Q: The target is the methylated-DNA-protein-cysteine methyltransferase related protein from Pseudomonas panipatensis: MCQRPSPSAPSAPDRQSQQMRREAIYLALSQVPQGFVVSYGELAALAGLGRAARLVGRILGQLPEDSRLPWHRVIAAGGRISLPLGSPSGDEQRARLRAEGVRIHNDRVDIRRHGWLSNQLS

The starting minibinder is: QNLANLSEAMMESAILWMLAAGDEEIEEYVDRIQEIHSDESLSRREKLRQYAEIFEEYLEYFEREVEENPELREEYEEFKRFYESLR

Folding the sequences together gives this model.
Amino acid sequence: MCQRPSPSAPSAPDRQSQQMRREAIYLALSQVPQGFVVSYGELAALAGLGRAARLVGRILGQLPEDSRLPWHRVIAAGGRISLPLGSPSGDEQRARLRAEGVRIHNDRVDIRRHGWLSNQLS
Amino acid sequence: QNLANLSEAMMESAILWMLAAGDEEIEEYVDRIQEIHSDESLSRREKLRQYAEIFEEYLEYFEREVEENPELREEYEEFKRFYESLR
Repeated sequence: MCQRPSPSAPSAPDRQSQQMRREAIYLALSQVPQGFVVSYGELAALAGLGRAARLVGRILGQLPEDSRLPWHRVIAAGGRISLPLGSPSGDEQRARLRAEGVRIHNDRVDIRRHGWLSNQLS
Repeated sequence: QNLANLSEAMMESAILWMLAAGDEEIEEYVDRIQEIHSDESLSRREKLRQYAEIFEEYLEYFEREVEENPELREEYEEFKRFYESLR
């Protein structure tokens, strides 16, 4: 007979839980190397947050302007750059990726070449 | 609401980031956002209204996802409160 312990996690998120999730995302993000990208969903999974891609997007949008975290290395699924060209963050993201040698074609990054997780398997 | 006193630029940035991290079906939203953003005949205020309409459509999609993934409910309610602050 297999017994499973009951979960003891809080029944609702609180400030401490939100801070822990933010810190987990920051840690995972800090590990993405120059010249590589991950998706919002991949970063959520790396941070131990399951399907919380939207949480990642919200947290990255709240970073201060002087943050040194490599938020520019996070893109939408399929390699799409989803922040619009002409917006401050969208232009900055494209500029930083290009400076790192990441090729962008039709607002997509070639994830076979630049995807961090796909290249770790090689 | 803690979103009181955000400038229009900060509201625009928040909307764009919250929509940017959509799931596999974001392509249509991304294309529509880019078209609106590039339209020089629209003021920032008009762009914000159109982004809010896209955000509302996205919330309907997100609500269905919460039904399958109840752990997402708090995040959905936060997005919904943000949308209500735009009206």

A: All structures and outcomes here come from prediction, not measurement, and real binding may differ.

Q: What follows from changing the binder's Leu19 to Gln in helix 1 and Glu78 to Phe in helix 4?

A: The modelled interaction gets much weaker, with no reliable placement of the binder. Leu19 has no lasting target contact, while Glu78 forms a salt bridge with target Arg58 that Phe cannot make. Either edit could be responsible.

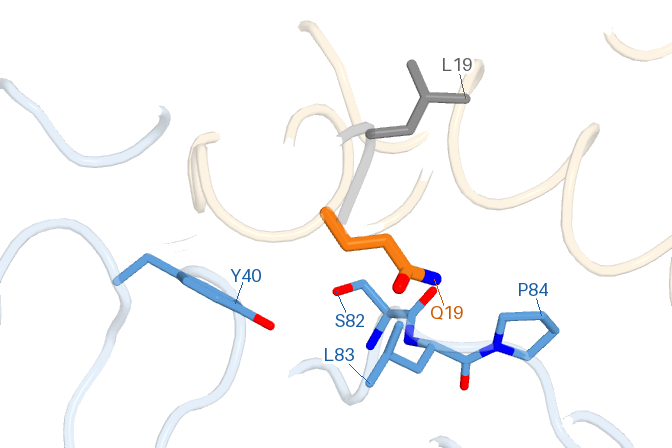
Leu19 to Gln near target Tyr40 and Ser82, with the old side chain gray, the new one orange and target residues blue. Throughout, dashed lines are the polar contacts of just the one model drawn; the description keeps to bonds found in a majority of the models.

Q: How about Ala21 to Ile in a loop, Ile33 to Val and His37 to Thr in helix 2, and Glu75 to Asp in helix 4?

A: This is computed to be very unfavorable, and the binding mode becomes uncertain. Ile may crowd target Tyr40, where Ala21 rests. The shorter replacements may fall short of the target's Pro84 to Ser87 stretch and Leu55 backbone.

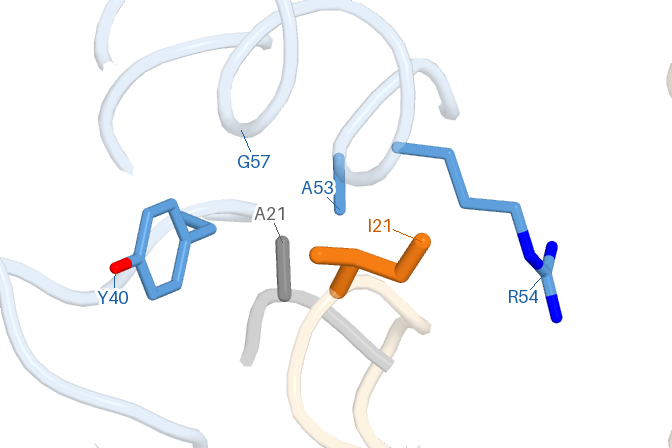
Ala21 to Ile beside target Tyr40, Ala53 and Arg54.

Q: And Glu27 to Lys in helix 2, with Glu75 to Lys?

A: The modelled interaction weakens sharply, leaving no dependable pose. Glu27 pairs with target Arg80 and Arg108, and Glu75 lies against target Arg54, so the lysines probably meet repulsion.

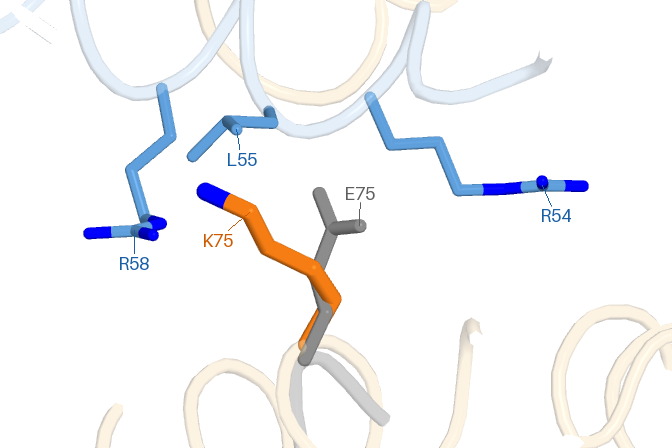
Glu75 to Lys near target Arg54, Leu55 and Arg58.

Q: What about Val30 to Phe and Gln34 to Glu in helix 2, Tyr58 to Leu in helix 3, and Glu78 to Asp?

A: The set is computed to be highly unfavorable, with no convincing complex. Leu cannot reproduce Tyr58's hydrogen bond to target Arg54, and Phe may be too bulky against target Arg80 and Ser82, but no edit is isolated.

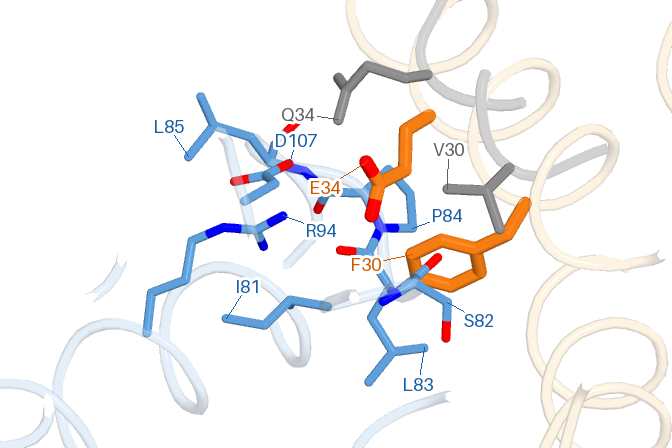
Gln34 to Glu and Val30 to Phe near target Ser82, Pro84 and Leu85.

Q: Suppose we take Gln34 to Ala, Phe62 to Ile and Glu65 to Trp in helix 3, and Glu74 to Leu in helix 4?

A: The modelled interaction is far weaker, and the pose is in doubt. The edits remove side chains that hydrogen-bond to the target's Leu85 backbone, lie against its Arg54 and Pro13, and pair with its Arg51 and Arg54.

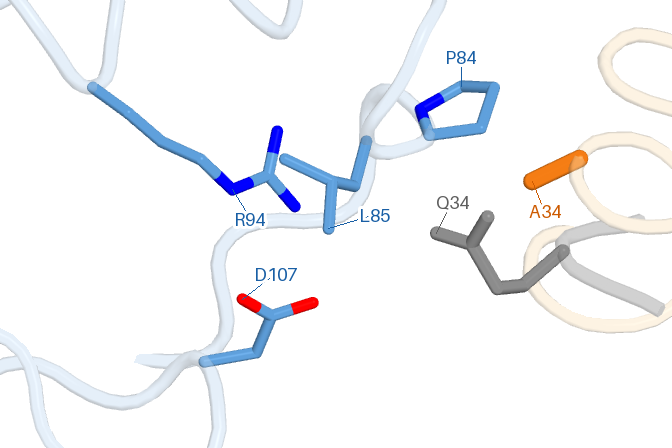
Gln34 to Ala beside target Pro84 and Leu85.

Q: What does Trp17 to Asn in helix 1 do alongside Asp31 to Gln in helix 2?

A: They are computed to be very unfavorable, and the binder finds no clear position. Trp17 nestles among target Tyr40, Leu60, Gly61, Trp71, Leu83 and Ser89, a space Asn probably cannot fill. Gln also forfeits Asp31's salt bridge to target Arg80.

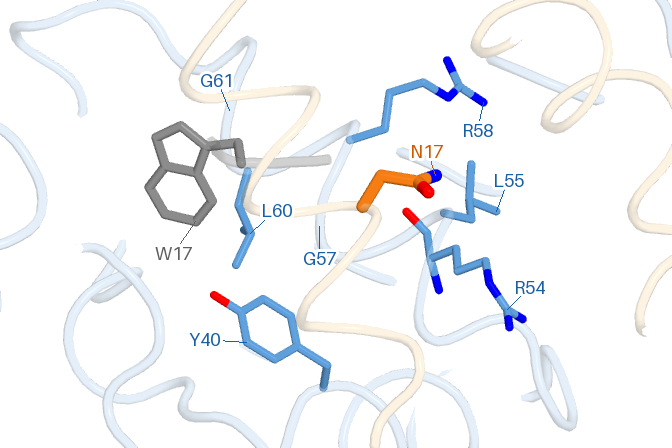
Trp17 to Asn near target Tyr40, Leu60 and Gly61.

Q: And Asp23 to Glu, in the loop after helix 1, with Phe79 to Leu in helix 4?

A: The modelled interaction gets weaker. Asp23's salt bridge to target Arg54 gives way to glancing contact with Arg51 and Arg54, suggesting that length matters as well as charge. Leu79 loses Phe's faint contacts, and Trp17 loses its hydrogen bond to target Ser89.

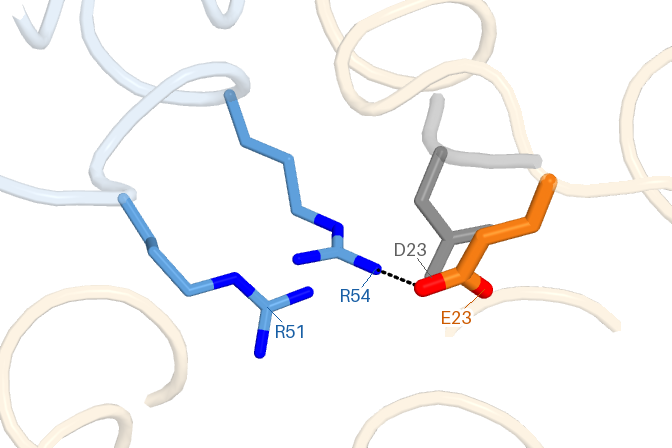
Asp23 to Glu near target Arg51 and Arg54.

Q: How does Leu16 to Phe in helix 1 fare with Glu78 to Ser?

A: The pair is computed to be favorable and is carried forward as the incumbent, the best design so far. Phe16 keeps Leu's contact with target Pro84 and also reaches Ser87. Ser78 trades the salt bridge to target Arg58 for a hydrogen bond. The broader ring may help, though Trp17's bond to target Ser89 disappears.

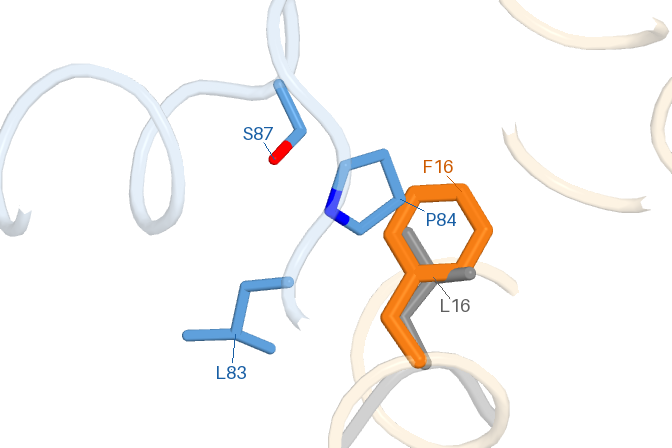
Leu16 to Phe beside target Leu83, Pro84 and Ser87.

Q: What about Phe16 to Tyr with Glu75 to Lys?

A: Against the incumbent, the modelled interaction is much weaker, without a trustworthy pose. Lys75 again brings positive charge toward target Arg54, so the fault need not lie with Tyr's hydroxyl near target Pro84 and Ser87.

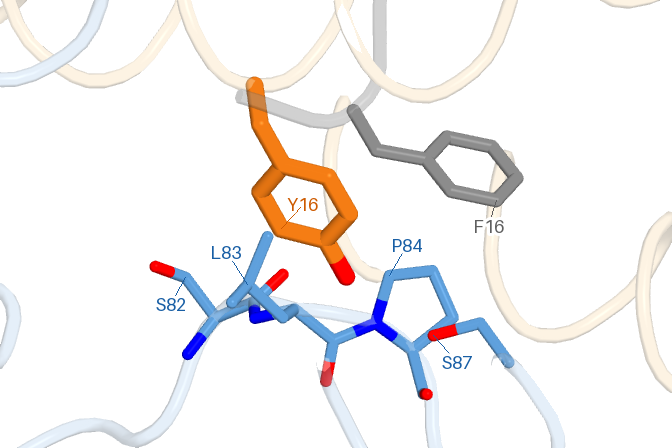
Phe16 to Tyr near target Pro84 and Ser87.

Q: And Phe16 to Met alone?

A: That edit is computed to be strongly unfavorable. Met still touches target Pro84 but misses Ser87, and binder Phe79 leaves target Arg58. A flat, rigid ring seems to suit this surface better than a flexible chain.

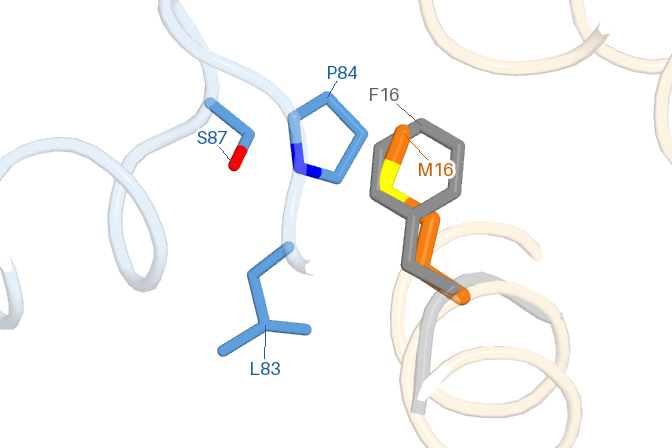
Phe16 to Met beside target Leu83, Pro84 and Ser87.

Q: What comes of Val30 to Ala, Ile33 to Val, Glu65 to Asp and Ser78 to Asn?

A: A far weaker modelled interaction, with an uncertain placement. Three side chains shrink, possibly loosening contact with target Arg80, Ser82 and Pro84 and straining the salt bridge to Arg54. Ser78's bond to target Arg58 is also at stake.

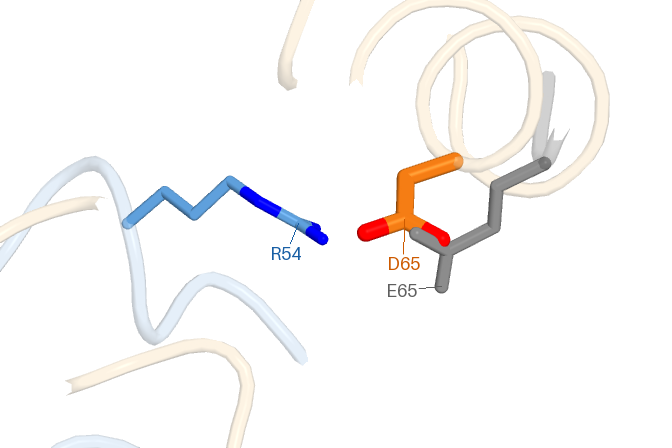
Glu65 to Asp near target Arg54.

Q: How about Glu27 to Arg with Phe62 to Leu?

A: This design is computed to be very unfavorable and has no settled pose. Arg27 would likely repel target Arg80 and Arg108, Glu's former partners, while Leu62 removes a ring from against target Arg54.

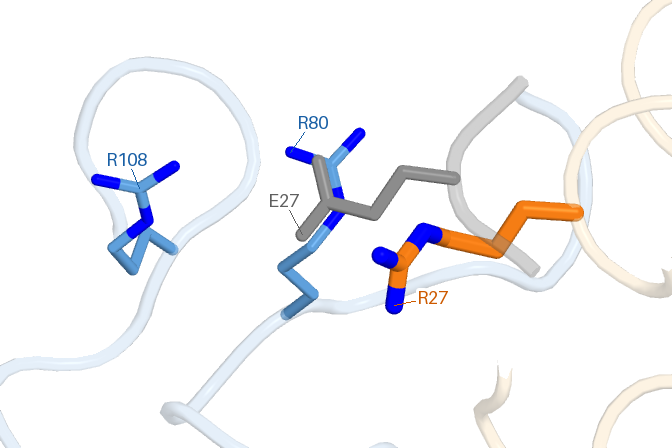
Glu27 to Arg near target Arg80 and Arg108.

Q: And Val30 to Gln, Gln34 to Asn, and, in helix 4, Phe79 to Met and Arg81 to Glu?

A: The modelled interaction is essentially unchanged, so the incumbent stays. Gln30 gains a hydrogen bond to target Arg80, but the shorter Asn34 loses the one to target Leu85. Met79 keeps target Arg54 but not Arg58, and position 81 makes no stable contact. Gains and losses may cancel.

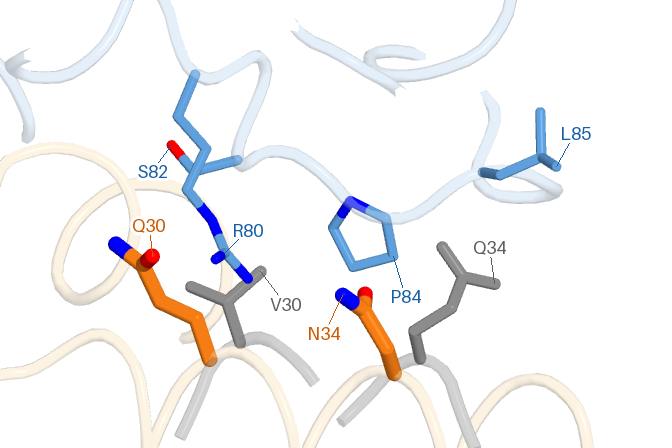
Gln34 to Asn and Val30 to Gln near target Arg80, Ser82, Pro84 and Leu85.

Q: What about Phe16 to Met, Ala21 to Glu, His37 to Tyr and, in helix 4, Tyr76 to Phe?

A: Together they are computed to be highly unfavorable. The binder shifts: Met16 moves toward target Leu60 and Trp71, Glu21 meets target Arg54, and Trp17 loses target Tyr40, Leu60 and Gly61. Tyr37 stays on target Pro84, and Phe76 remains off the interface. Displacing Trp17 is a plausible cause.

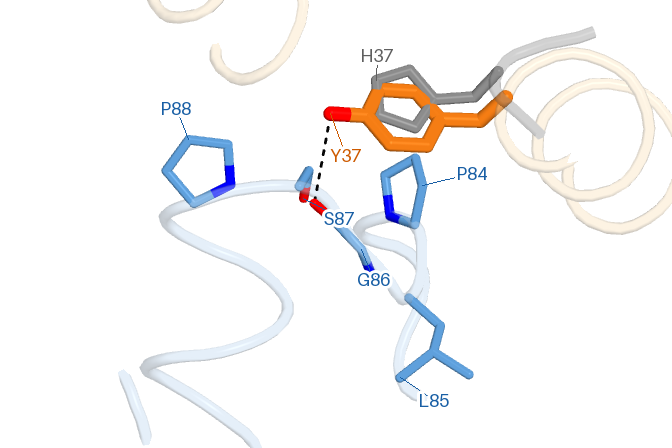
His37 to Tyr beside target Pro84, Gly86 and Ser87.

Q: And His37 to Tyr by itself?

A: The modelled interaction gets stronger, making this the incumbent. Like His, Tyr lies against target Pro84, Gly86 and Ser87, though it keeps only the Gly86 backbone hydrogen bond. Binder Glu65 and Glu75 gain salt bridges to target Arg51 and Arg58, while some other contacts lapse. The local contacts don't explain the gain; the larger ring may adjust how the binder sits.

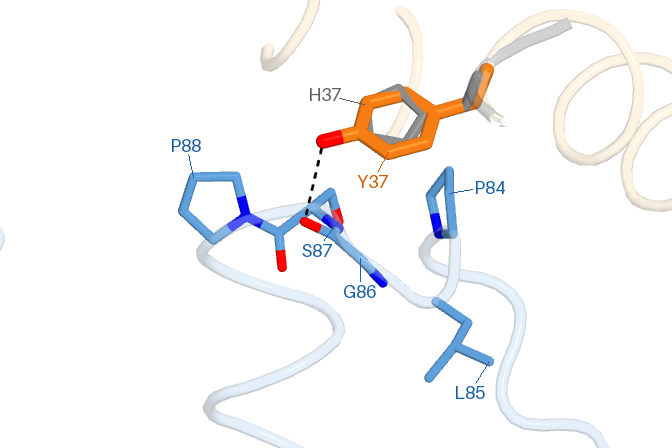
His37 to Tyr beside target Pro84, Gly86 and Ser87.

Q: What happens with Ile33 to Leu, Gln34 to Met, Tyr58 to Glu and Glu65 to Ser?

A: The modelled interaction weakens greatly, and no pose is reliable. Ile33 only grazes target Pro84, but the other edits remove groups that bond to target Leu85, Arg54 and Arg51. Their separate effects are unknown.

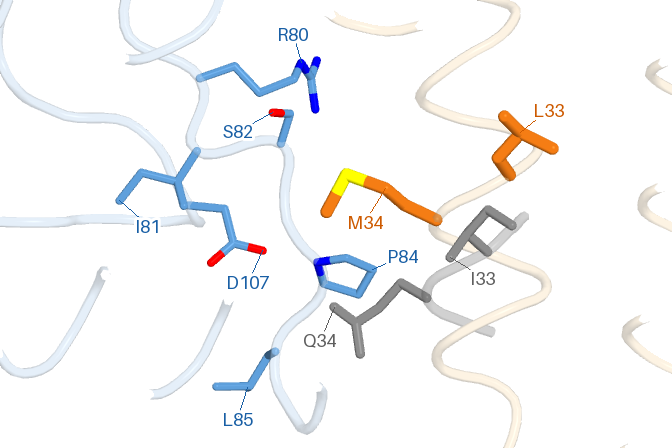
Gln34 to Met and Ile33 to Leu near target Pro84 and Leu85.

Q: How about Leu19 to Gln with Ala21 to Glu?

A: The pair is computed to be very unfavorable. Gln19 gains hydrogen bonds to target Tyr40 and Ser82, and Glu21 leaves Tyr40 for a salt bridge with target Arg54. But the binder moves, pulling Phe16 off target Pro84 and Trp17 off target Leu60 and Gly61. The new polar bonds apparently cannot replace that packing.

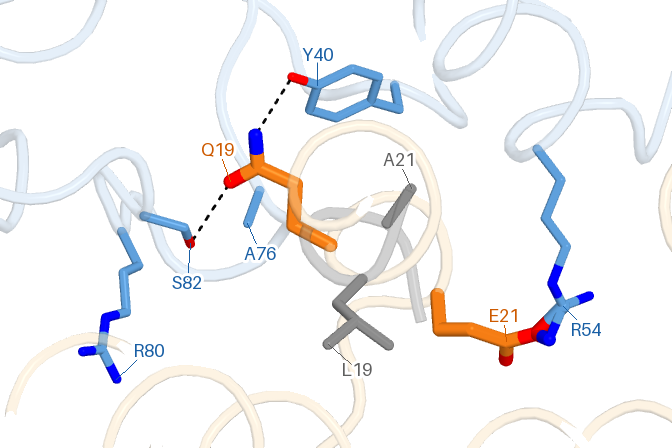
Ala21 to Glu and Leu19 to Gln near target Tyr40, Arg54 and Ser82.

Q: And Glu8 to Asp and Ser13 to Lys in helix 1, with Val30 to Gln and Ser78 to Phe?

A: The modelled interaction strengthens, and all four edits are kept. Gln30 adds a hydrogen bond to target Arg80 while retaining Val's packing there and on Ser82. Phe78 rests against target Arg58 instead of hydrogen-bonding to it, an arrangement that suits rings and arginines. Lys13 only brushes the target, and Asp8 makes no lasting contact. No single edit can take the credit.

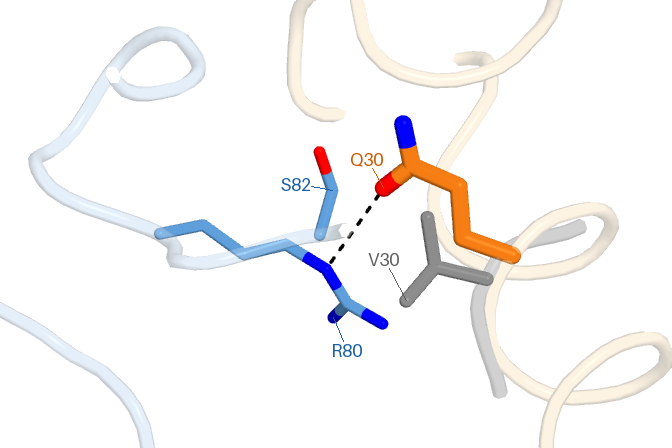
Val30 to Gln beside target Arg80 and Ser82.

Q: Which design is best overall?

A: This last incumbent, computed to be far more favorable than the start, with a confidently predicted interface: QNLANLSDAMMEKAIFWMLAAGDEEIEEYQDRIQEIYSDESLSRREKLRQYAEIFEEYLEYFEREVEENPELREEYEFFKRFYESLR

It carries Glu8 to Asp, Ser13 to Lys, Leu16 to Phe, Val30 to Gln, His37 to Tyr and Glu78 to Phe.

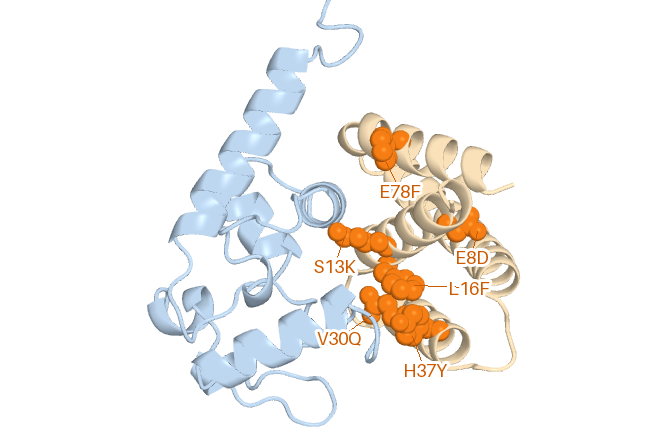
The final complex, with the target pale blue, the binder pale orange and side chains that differ from the start as orange spheres.

Q: What does this target want from a binder?

A: The predictions favor an aromatic core: binder Trp17 among target Tyr40, Leu60, Trp71 and Leu83, with Phe16 and Tyr37 against target Pro84 and Ser87. Small Ala20 and Ala21 sit on target Tyr40, and Gln34 reaches the target's Leu85 backbone.

Around that core, they favor acids, hydrogen-bonding groups and rings for the target's arginines. Binder Glu27, Gln30 and Asp31 meet Arg80; Tyr58, Phe62 and Glu65 meet Arg54; Glu75 and Phe78 meet Arg58.

They disfavor Met at binder position 16. Less certainly, since these edits come in groups, they argue against positive charge at 27 or 75, larger residues at 21, shrinking Trp17, and new polar bonds that displace the aromatic core.